Scientist: The target is a plasmid maintenance system antidote protein of the XRE family, from Dyadobacter.

Target sequence: MDALTKLKLTAVPDTEWVKDAEYRQENRYWLRVSGTIALAVLRTLREKGITQREFAGLMGCSPQYISKIVKGSENLTLETICKMEKVLQIKLIETPFSHLHDEKHSSQAGQ

Starting binder: SSEISKIIKKSLKENLDAVADFIKKARKENIDKEELMDVAEVLLRYYSDTEEGQELIDELEDILES

Computed backbone of the complex, before any changes:
Amino acid sequence: MDALTKLKLTAVPDTEWVKDAEYRQENRYWLRVSGTIALAVLRTLREKGITQREFAGLMGCSPQYISKIVKGSENLTLETICKMEKVLQIKLIETPFSHLHDEKHSSQAGQ
Amino acid sequence: SSEISKIIKKSLKENLDAVADFIKKARKENIDKEELMDVAEVLLRYYSDTEEGQELIDELEDILES
């Protein structure tokens, strides 16, 4: 067994762990947003009975990329977020002004 | 691949049990939203590809929405 791997598994602090913690703290804001998007996607896939592989097909991307999205650490583009919203028929992001147009679109889709 | 894989699997089970206990506590107490999201990020990062992890994520989402 590699000694470095064993140390990481037993949670002994080292310089790599400290650097990773610093990265997550520096990027906490958008990592938190990415995490909330991953939560919404996972719930929707479960509710609709869509597998991640099927979702990748609907998105036109690899299953590996979907796996990254649902782990909640991907720096998603607005284009990708909007495509997920369309494919899944959900809201993932809002601004104070999102309700001016998009809310009526979702209601009309039900008719 | 063998002994390290066994250690990782045991640690994952112990972590999932700790998260399940946290969720039980969170159903009875008003837990800070930041703390709930910290736990959710761990579940997403390390456990989102397992059924056990996805079940716990779903439970945590119910608390976040309440």

Colleague: All structures and binding effects discussed here are computed predictions, not experimental measurements.

Scientist: What does the binder mutation L44->M, in helix 3, do?

Colleague: Predicted affinity decreases, so the starting design stays. Leucine rests against target G35, A38, L39 and K71. Methionine also reaches target L42, but the binder shifts and its D62 loses a salt bridge to target R43. The longer, more flexible chain may fit this patch less well.

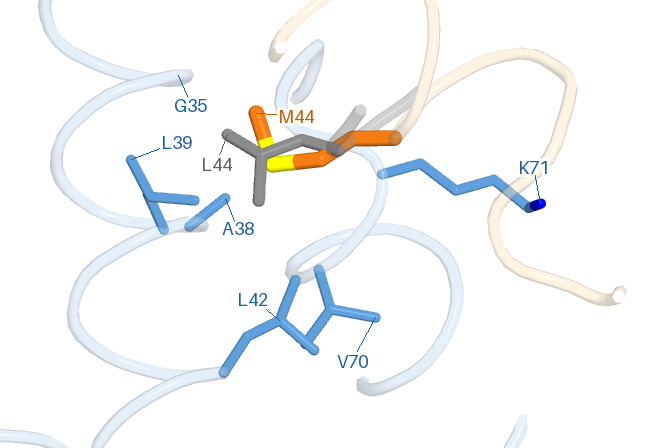
L44->M beside target G35, A38, L39, L42 and K71, with the old side chain gray, the new one orange and target residues blue. The close-ups each come from a single predicted structure, whose polar contacts are dashed; the discussion ignores those that don't recur across predictions.

Scientist: How about S48->A/E61->K, in a loop and helix 4?

Colleague: Predicted affinity decreases sharply. Serine only grazed the target, while glutamate lay against target L39 and paired with R43. The mutant cannot be placed reliably. Lysine facing arginine suggests repulsion, though the mutations aren't separated.

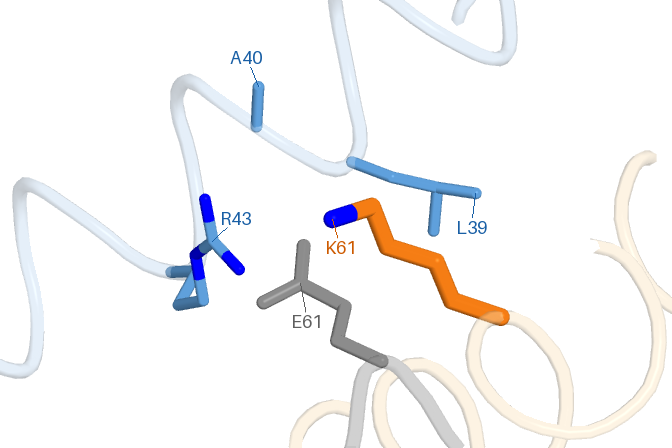
E61->K with target L39, A40 and R43.

Scientist: And K9->L, in helix 1?

Colleague: It increases predicted affinity, giving the best design so far. Lysine had no lasting contact, whereas leucine brushes target W17. The binder repositions, bringing its K6 to target W17 and A21 and its K10 to target D14. The gain probably reflects this wider engagement of helix 1.

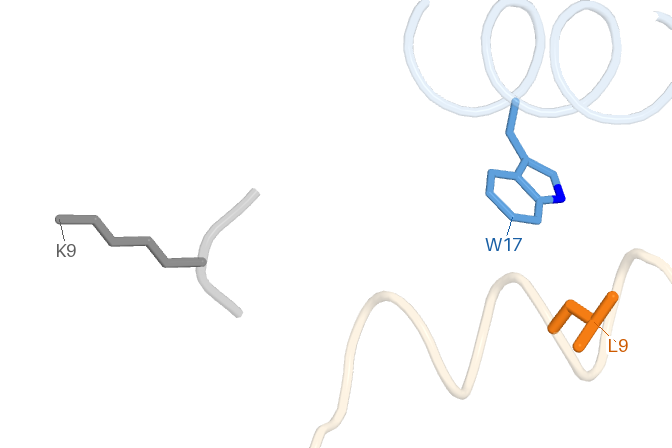
K9->L near target W17, with the old binder overlaid on the new pose.

Scientist: What happens with E34->L, in helix 3?

Colleague: There is a large decrease in predicted affinity. Glutamate formed salt bridges with target R28 and R32, while leucine only skims R32. Those arginines appear to need a negative partner.

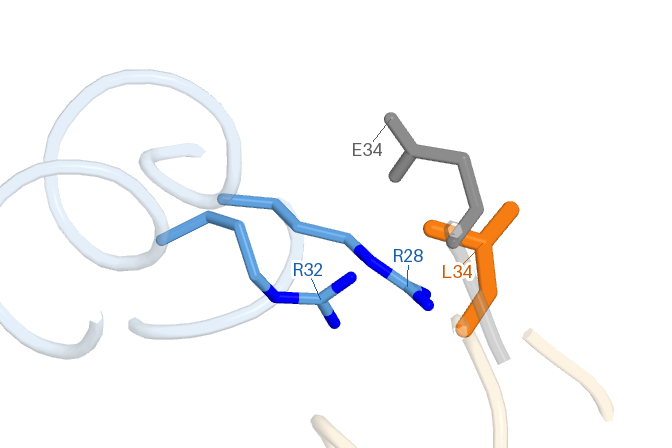
E34->L beside target R28 and R32.

Scientist: What about L44->E/D58->E, in helices 3 and 4?

Colleague: Predicted affinity decreases greatly, and no dependable binding arrangement emerges. A charge replaces leucine on the largely nonpolar patch around target A38 and L39, which is probably costly. Lengthening binder D58 could also disturb its salt bridges to target R43 and R46.

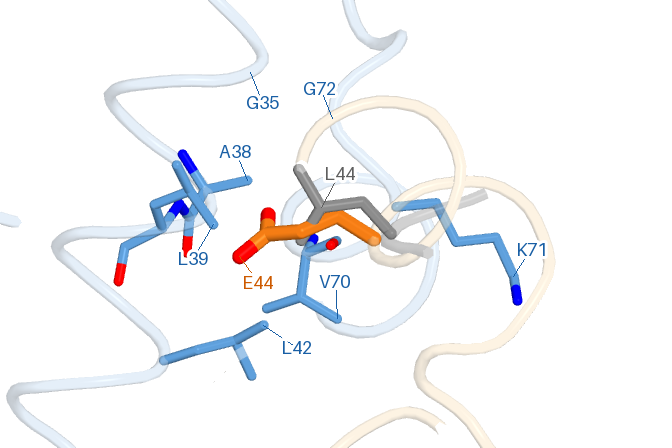
L44->E overlaid on the earlier design's pose, near target G35, A38, L39 and K71.

Scientist: Back in helix 1, how does I4->D/K6->E fare?

Colleague: Predicted affinity increases, and both mutations carry forward. Binder position 4 makes no stable contact either way. At position 6, glutamate still hydrogen-bonds to target W17 and touches A21, as lysine did, and adds a salt bridge to R24. That charge match is a plausible cause, although it isn't isolated.

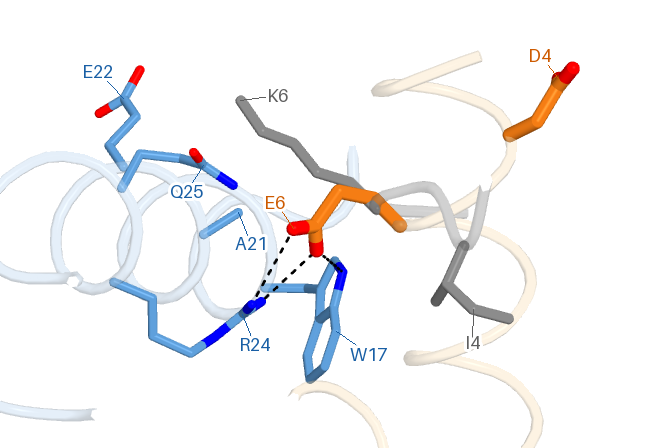
I4->D/K6->E with target W17, A21 and R24.

Scientist: And K10->V in the same helix?

Colleague: That decreases predicted affinity substantially. Valine still touches target W17 but cannot make lysine's salt bridge to target D14, and binder L9 loses its packing against the tryptophan. Lysine's charge and reach both seem useful.

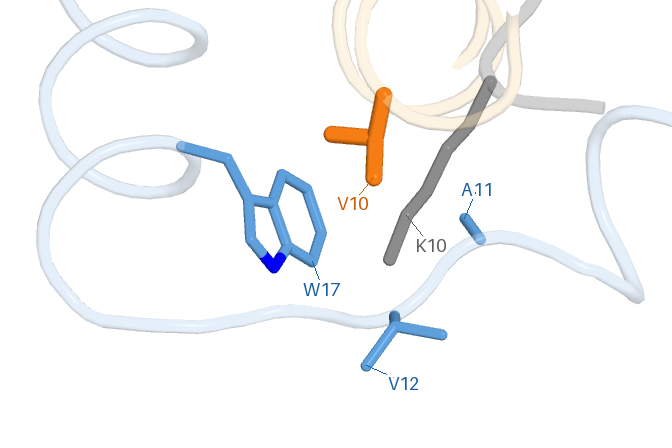
K10->V near target A11, V12 and W17, with the old binder overlaid on the new pose.

Scientist: What does E61->D/E65->A do in helix 4?

Colleague: Predicted affinity is about unchanged, so the mutant isn't kept. Aspartate trades glutamate's packing on target L39 and R43 for salt bridges to R43 and R46, while alanine gives up a bridge to R43. Gains and losses may cancel.

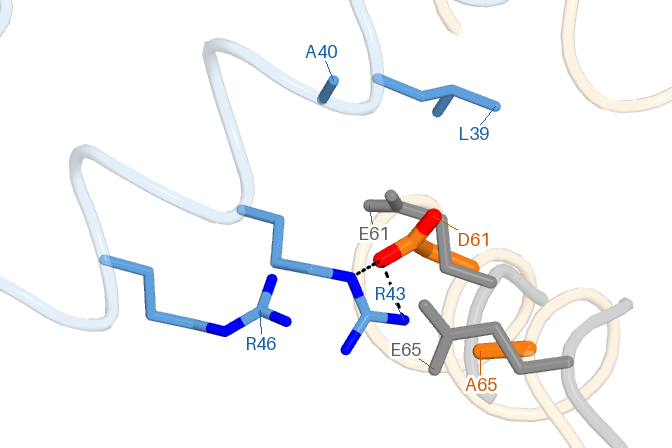
E61->D/E65->A with target L39, R43 and R46.

Scientist: How about its neighbor, D62->K?

Colleague: Predicted affinity decreases. Aspartate's salt bridge to target R43 disappears, and lysine finds no steady partner. Binder D58 also loses its bonds to that arginine, suggesting that a positive charge unsettles the surrounding acidic cluster.

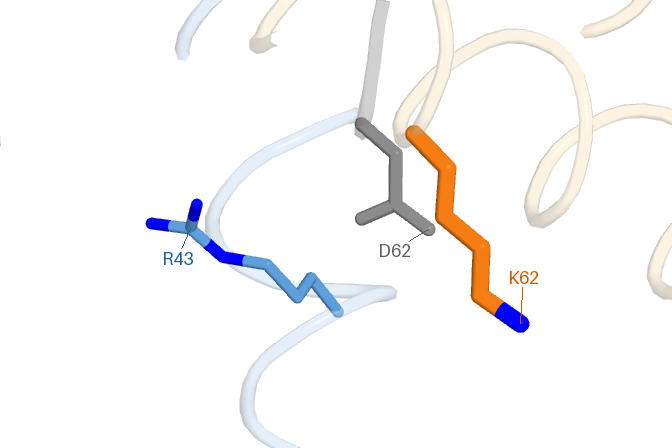
D62->K beside target R43.

Scientist: What comes of R45->I/S48->N, in helix 3 and the following loop?

Colleague: A steep decrease in predicted affinity. Arginine paired with target D20, despite sitting near the positive R24, whereas isoleucine merely grazes target K71. Asparagine replaces serine's packing on target V70 with a hydrogen bond to its backbone. The lost salt bridge may outweigh that bond, but either mutation could contribute.

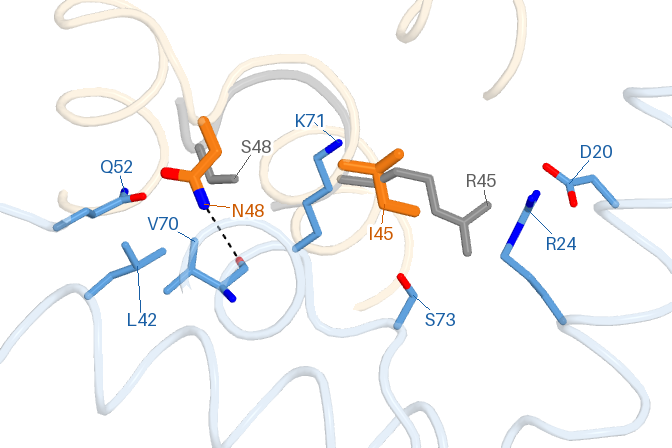
R45->I/S48->N with target D20, R24, V70 and K71.

Scientist: And A18->S/E61->M, in helices 2 and 4?

Colleague: Predicted affinity increases, making this the best design so far. Binder position 18 has no steady contact before or after. Methionine lies against target L39 and R43 as glutamate did, and may better suit the leucine and the arginine's carbon stem. Binder E51 gains a bridge to target R46 as binder D58 loses one, and binder Q54 meets target L42. Neither mutation can take sole credit.

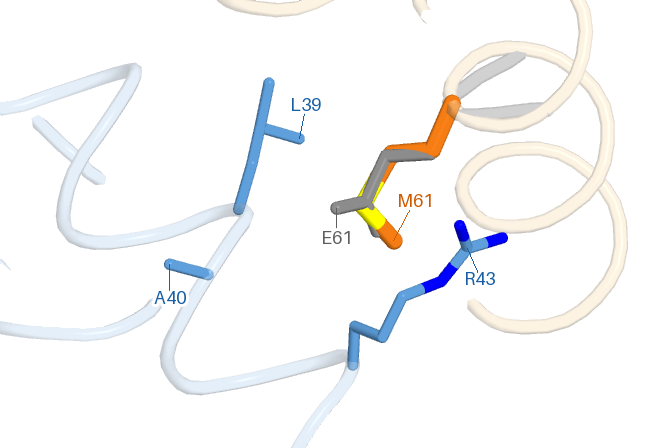
E61->M with target L39, A40 and R43.

Scientist: What if that position changes again, with M61->L?

Colleague: Predicted affinity decreases, so methionine stays. Leucine touches the same target residues, L39 and R43. Binder M37 loses contact with target T36, but other contacts form, so the contacts offer no clear explanation.

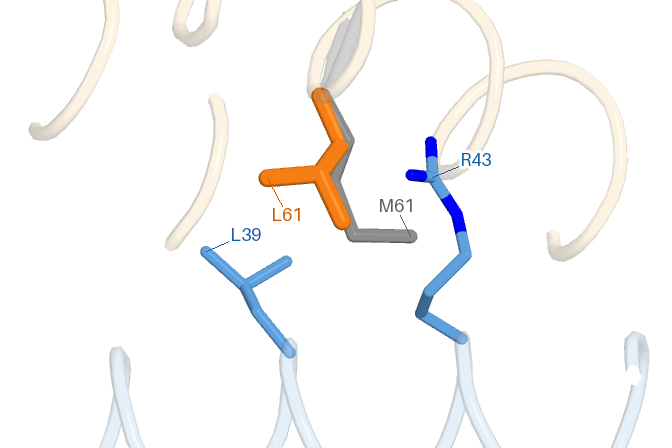
M61->L beside target L39 and R43.

Scientist: How does R45->Q/D49->E do, in helix 3 and the loop?

Colleague: This mutant decreases predicted affinity. Glutamine hydrogen-bonds to target S73 in place of arginine's bridge to D20, and glutamate bonds to target S67 where aspartate brushed K71. The binder moves, and its E6 loses target W17, A21 and R24. The new contacts apparently don't compensate.

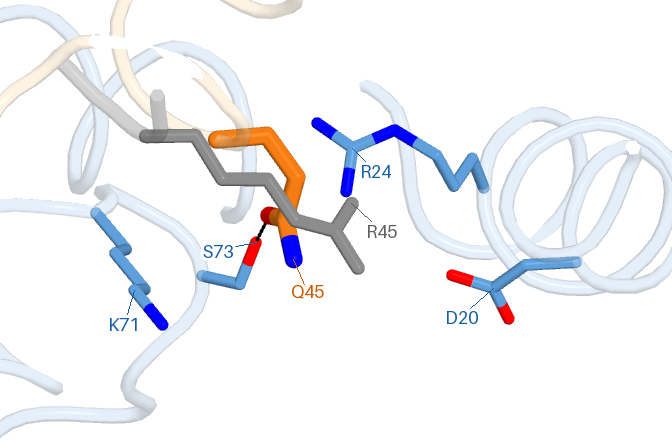
R45->Q with target D20, R24, K71 and S73.

Scientist: What about L44->A/E55->D, in helices 3 and 4?

Colleague: Predicted affinity decreases markedly. Alanine hardly reaches the surface that leucine covered around target L39, and binder Q54 and I57 lose their packing on target L42. Aspartate turns a glancing contact with target R46 into a salt bridge, so the missing nonpolar bulk is the likelier cause.

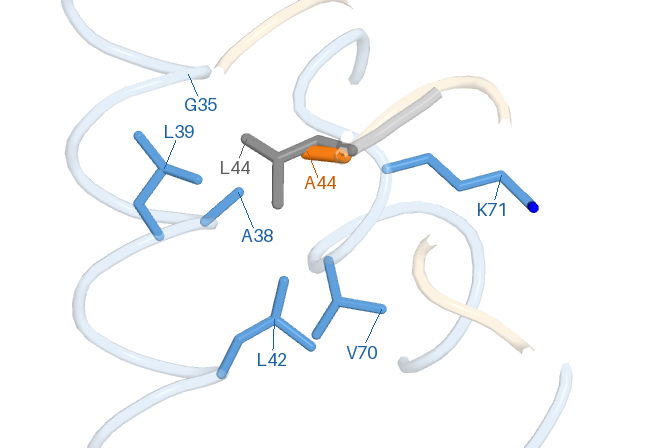
L44->A near target G35, A38, L39, L42 and K71.

Scientist: And D49->L/D62->H, in the loop and helix 4?

Colleague: The pair decreases predicted affinity. Leucine settles against target S67 and K71, where aspartate made little contact. However, histidine drops the salt bridge to target R43, and binder D58 lets go of it too. The resemblance to D62->K points toward the lost acid at position 62.

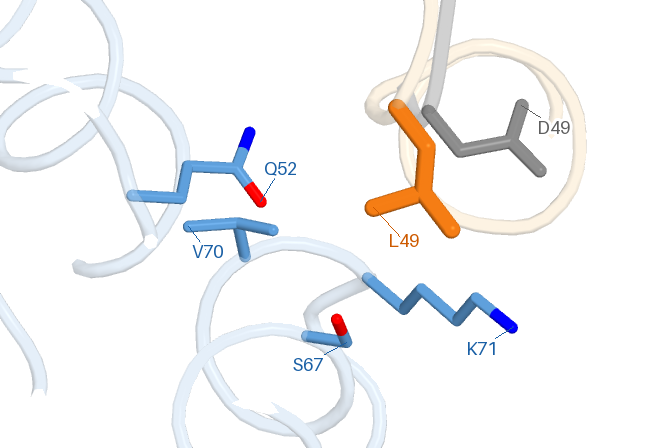
D49->L with target Q52, S67, V70 and K71.

Scientist: What does I57->R/D58->G do in helix 4?

Colleague: Predicted affinity decreases by a wide margin. Arginine keeps isoleucine's contact with target L42 and adds L39, but brings positive charge near target R46. Glycine loses aspartate's bonds to target R43 and may also loosen the helix.

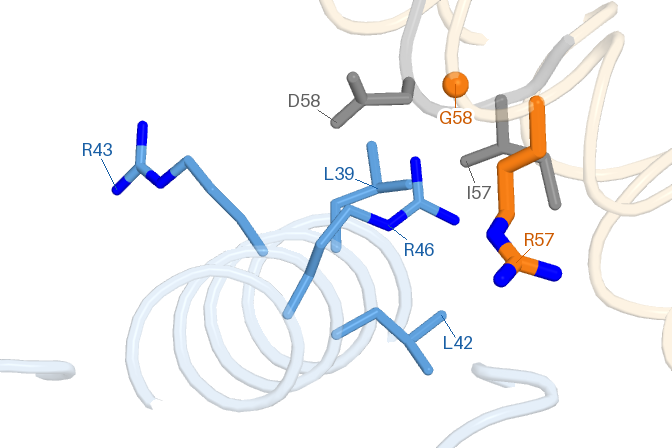
I57->R/D58->G with target L39, L42, R43 and R46.

Scientist: And D58->P alone?

Colleague: It strongly decreases predicted affinity. Proline leans on target R46 but lacks aspartate's salt bridge and backbone hydrogen bond with R43. Proline also tends to distort helices, so charge may be only part of the cost.

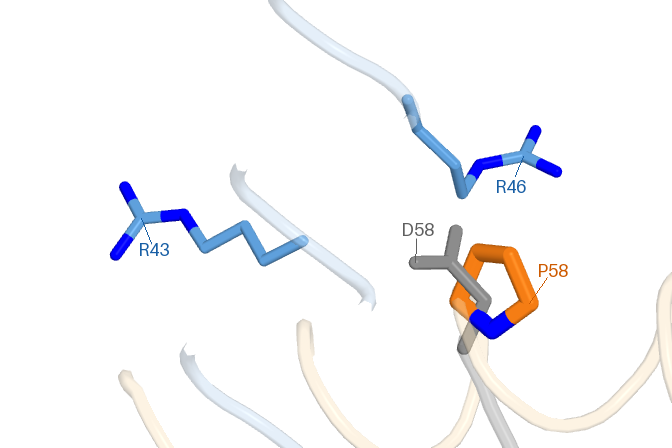
D58->P beside target R43 and R46.

Scientist: How about L44->M/M61->A, in helices 3 and 4?

Colleague: Predicted affinity decreases. Methionine again adds target L42 to leucine's contacts, and alanine still touches target L39 and R43, with a backbone hydrogen bond to the latter. Binder A40 and Q54 lose their packing on target L39 and L42, respectively. Since L44->M was unfavorable alone, alanine's share is unclear.

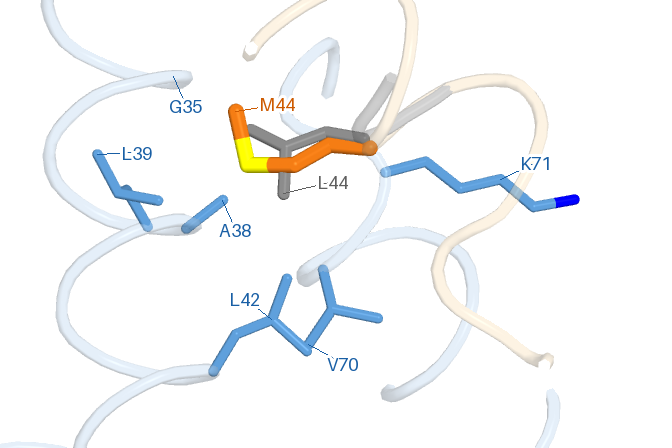
L44->M near target G35, A38, L39, L42 and K71.

Scientist: What happens with E34->D/E55->N, also in helices 3 and 4?

Colleague: Predicted affinity increases, and both mutations are kept. The shorter acid preserves the salt bridges to target R28 and R32, while asparagine hydrogen-bonds to target R46, which glutamate scarcely touched. Either could supply the gain.

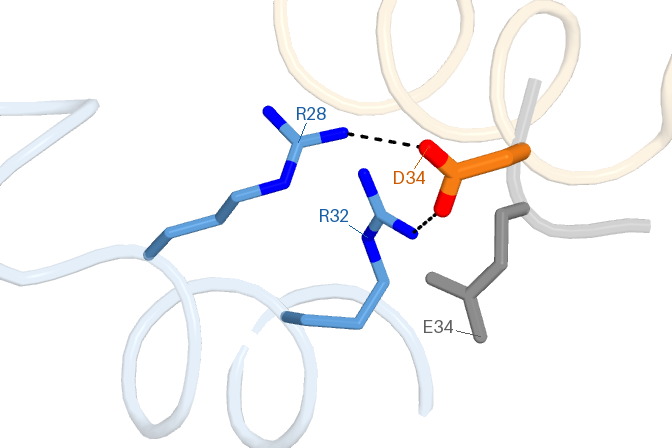
E34->D beside target R28 and R32.

Scientist: Which design is best overall?

Colleague: That one, carrying I4->D/K6->E/K9->L/A18->S/E34->D/E55->N/E61->M. Its predicted affinity is far above the starting design's, and its interface is modelled with confidence.

Final binder: SSEDSEIILKSLKENLDSVADFIKKARKENIDKDELMDVAEVLLRYYSDTEEGQNLIDELMDILES

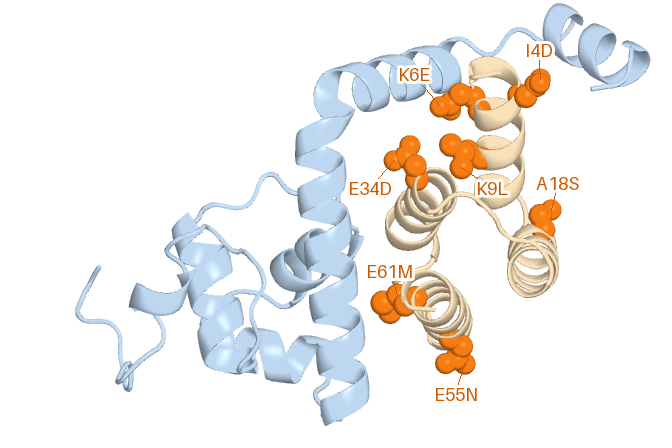
The whole final complex, with the target pale blue, the binder pale orange and side chains that differ from the start as orange spheres.

Scientist: So what does this target want from a binder?

Colleague: The predictions favor a nonpolar center flanked by matched charges. In the center, binder L44 covers target G35, A38 and L39, with binder M37, A40, I57 and M61 packing around target L39 and L42. Shape seems to matter, since leucine is preferred to methionine at binder position 44, and the reverse holds at 61.

Around that center, they favor acids facing the target's arginines: binder D34, D38 and E41 at the target R28 and R32 patch, and binder D58 and D62 at target R43. Binder E51, Q54 and N55 offer polar partners to target R46. In helix 1, binder E6 pairs with target R24, and binder L9 rests on target W17. Positive residues belong opposite the target's acids, with binder K10 at target D14 and binder R45 at target D20.

The predictions argue against removing the charges at binder positions 10, 34 and 62, or putting proline at 58. With less certainty, because those mutations came in pairs, they also disfavor a small or charged residue at 44, replacing arginine at 45, glycine at 58, and positive charge at 57 or 61, close to target R43 and R46.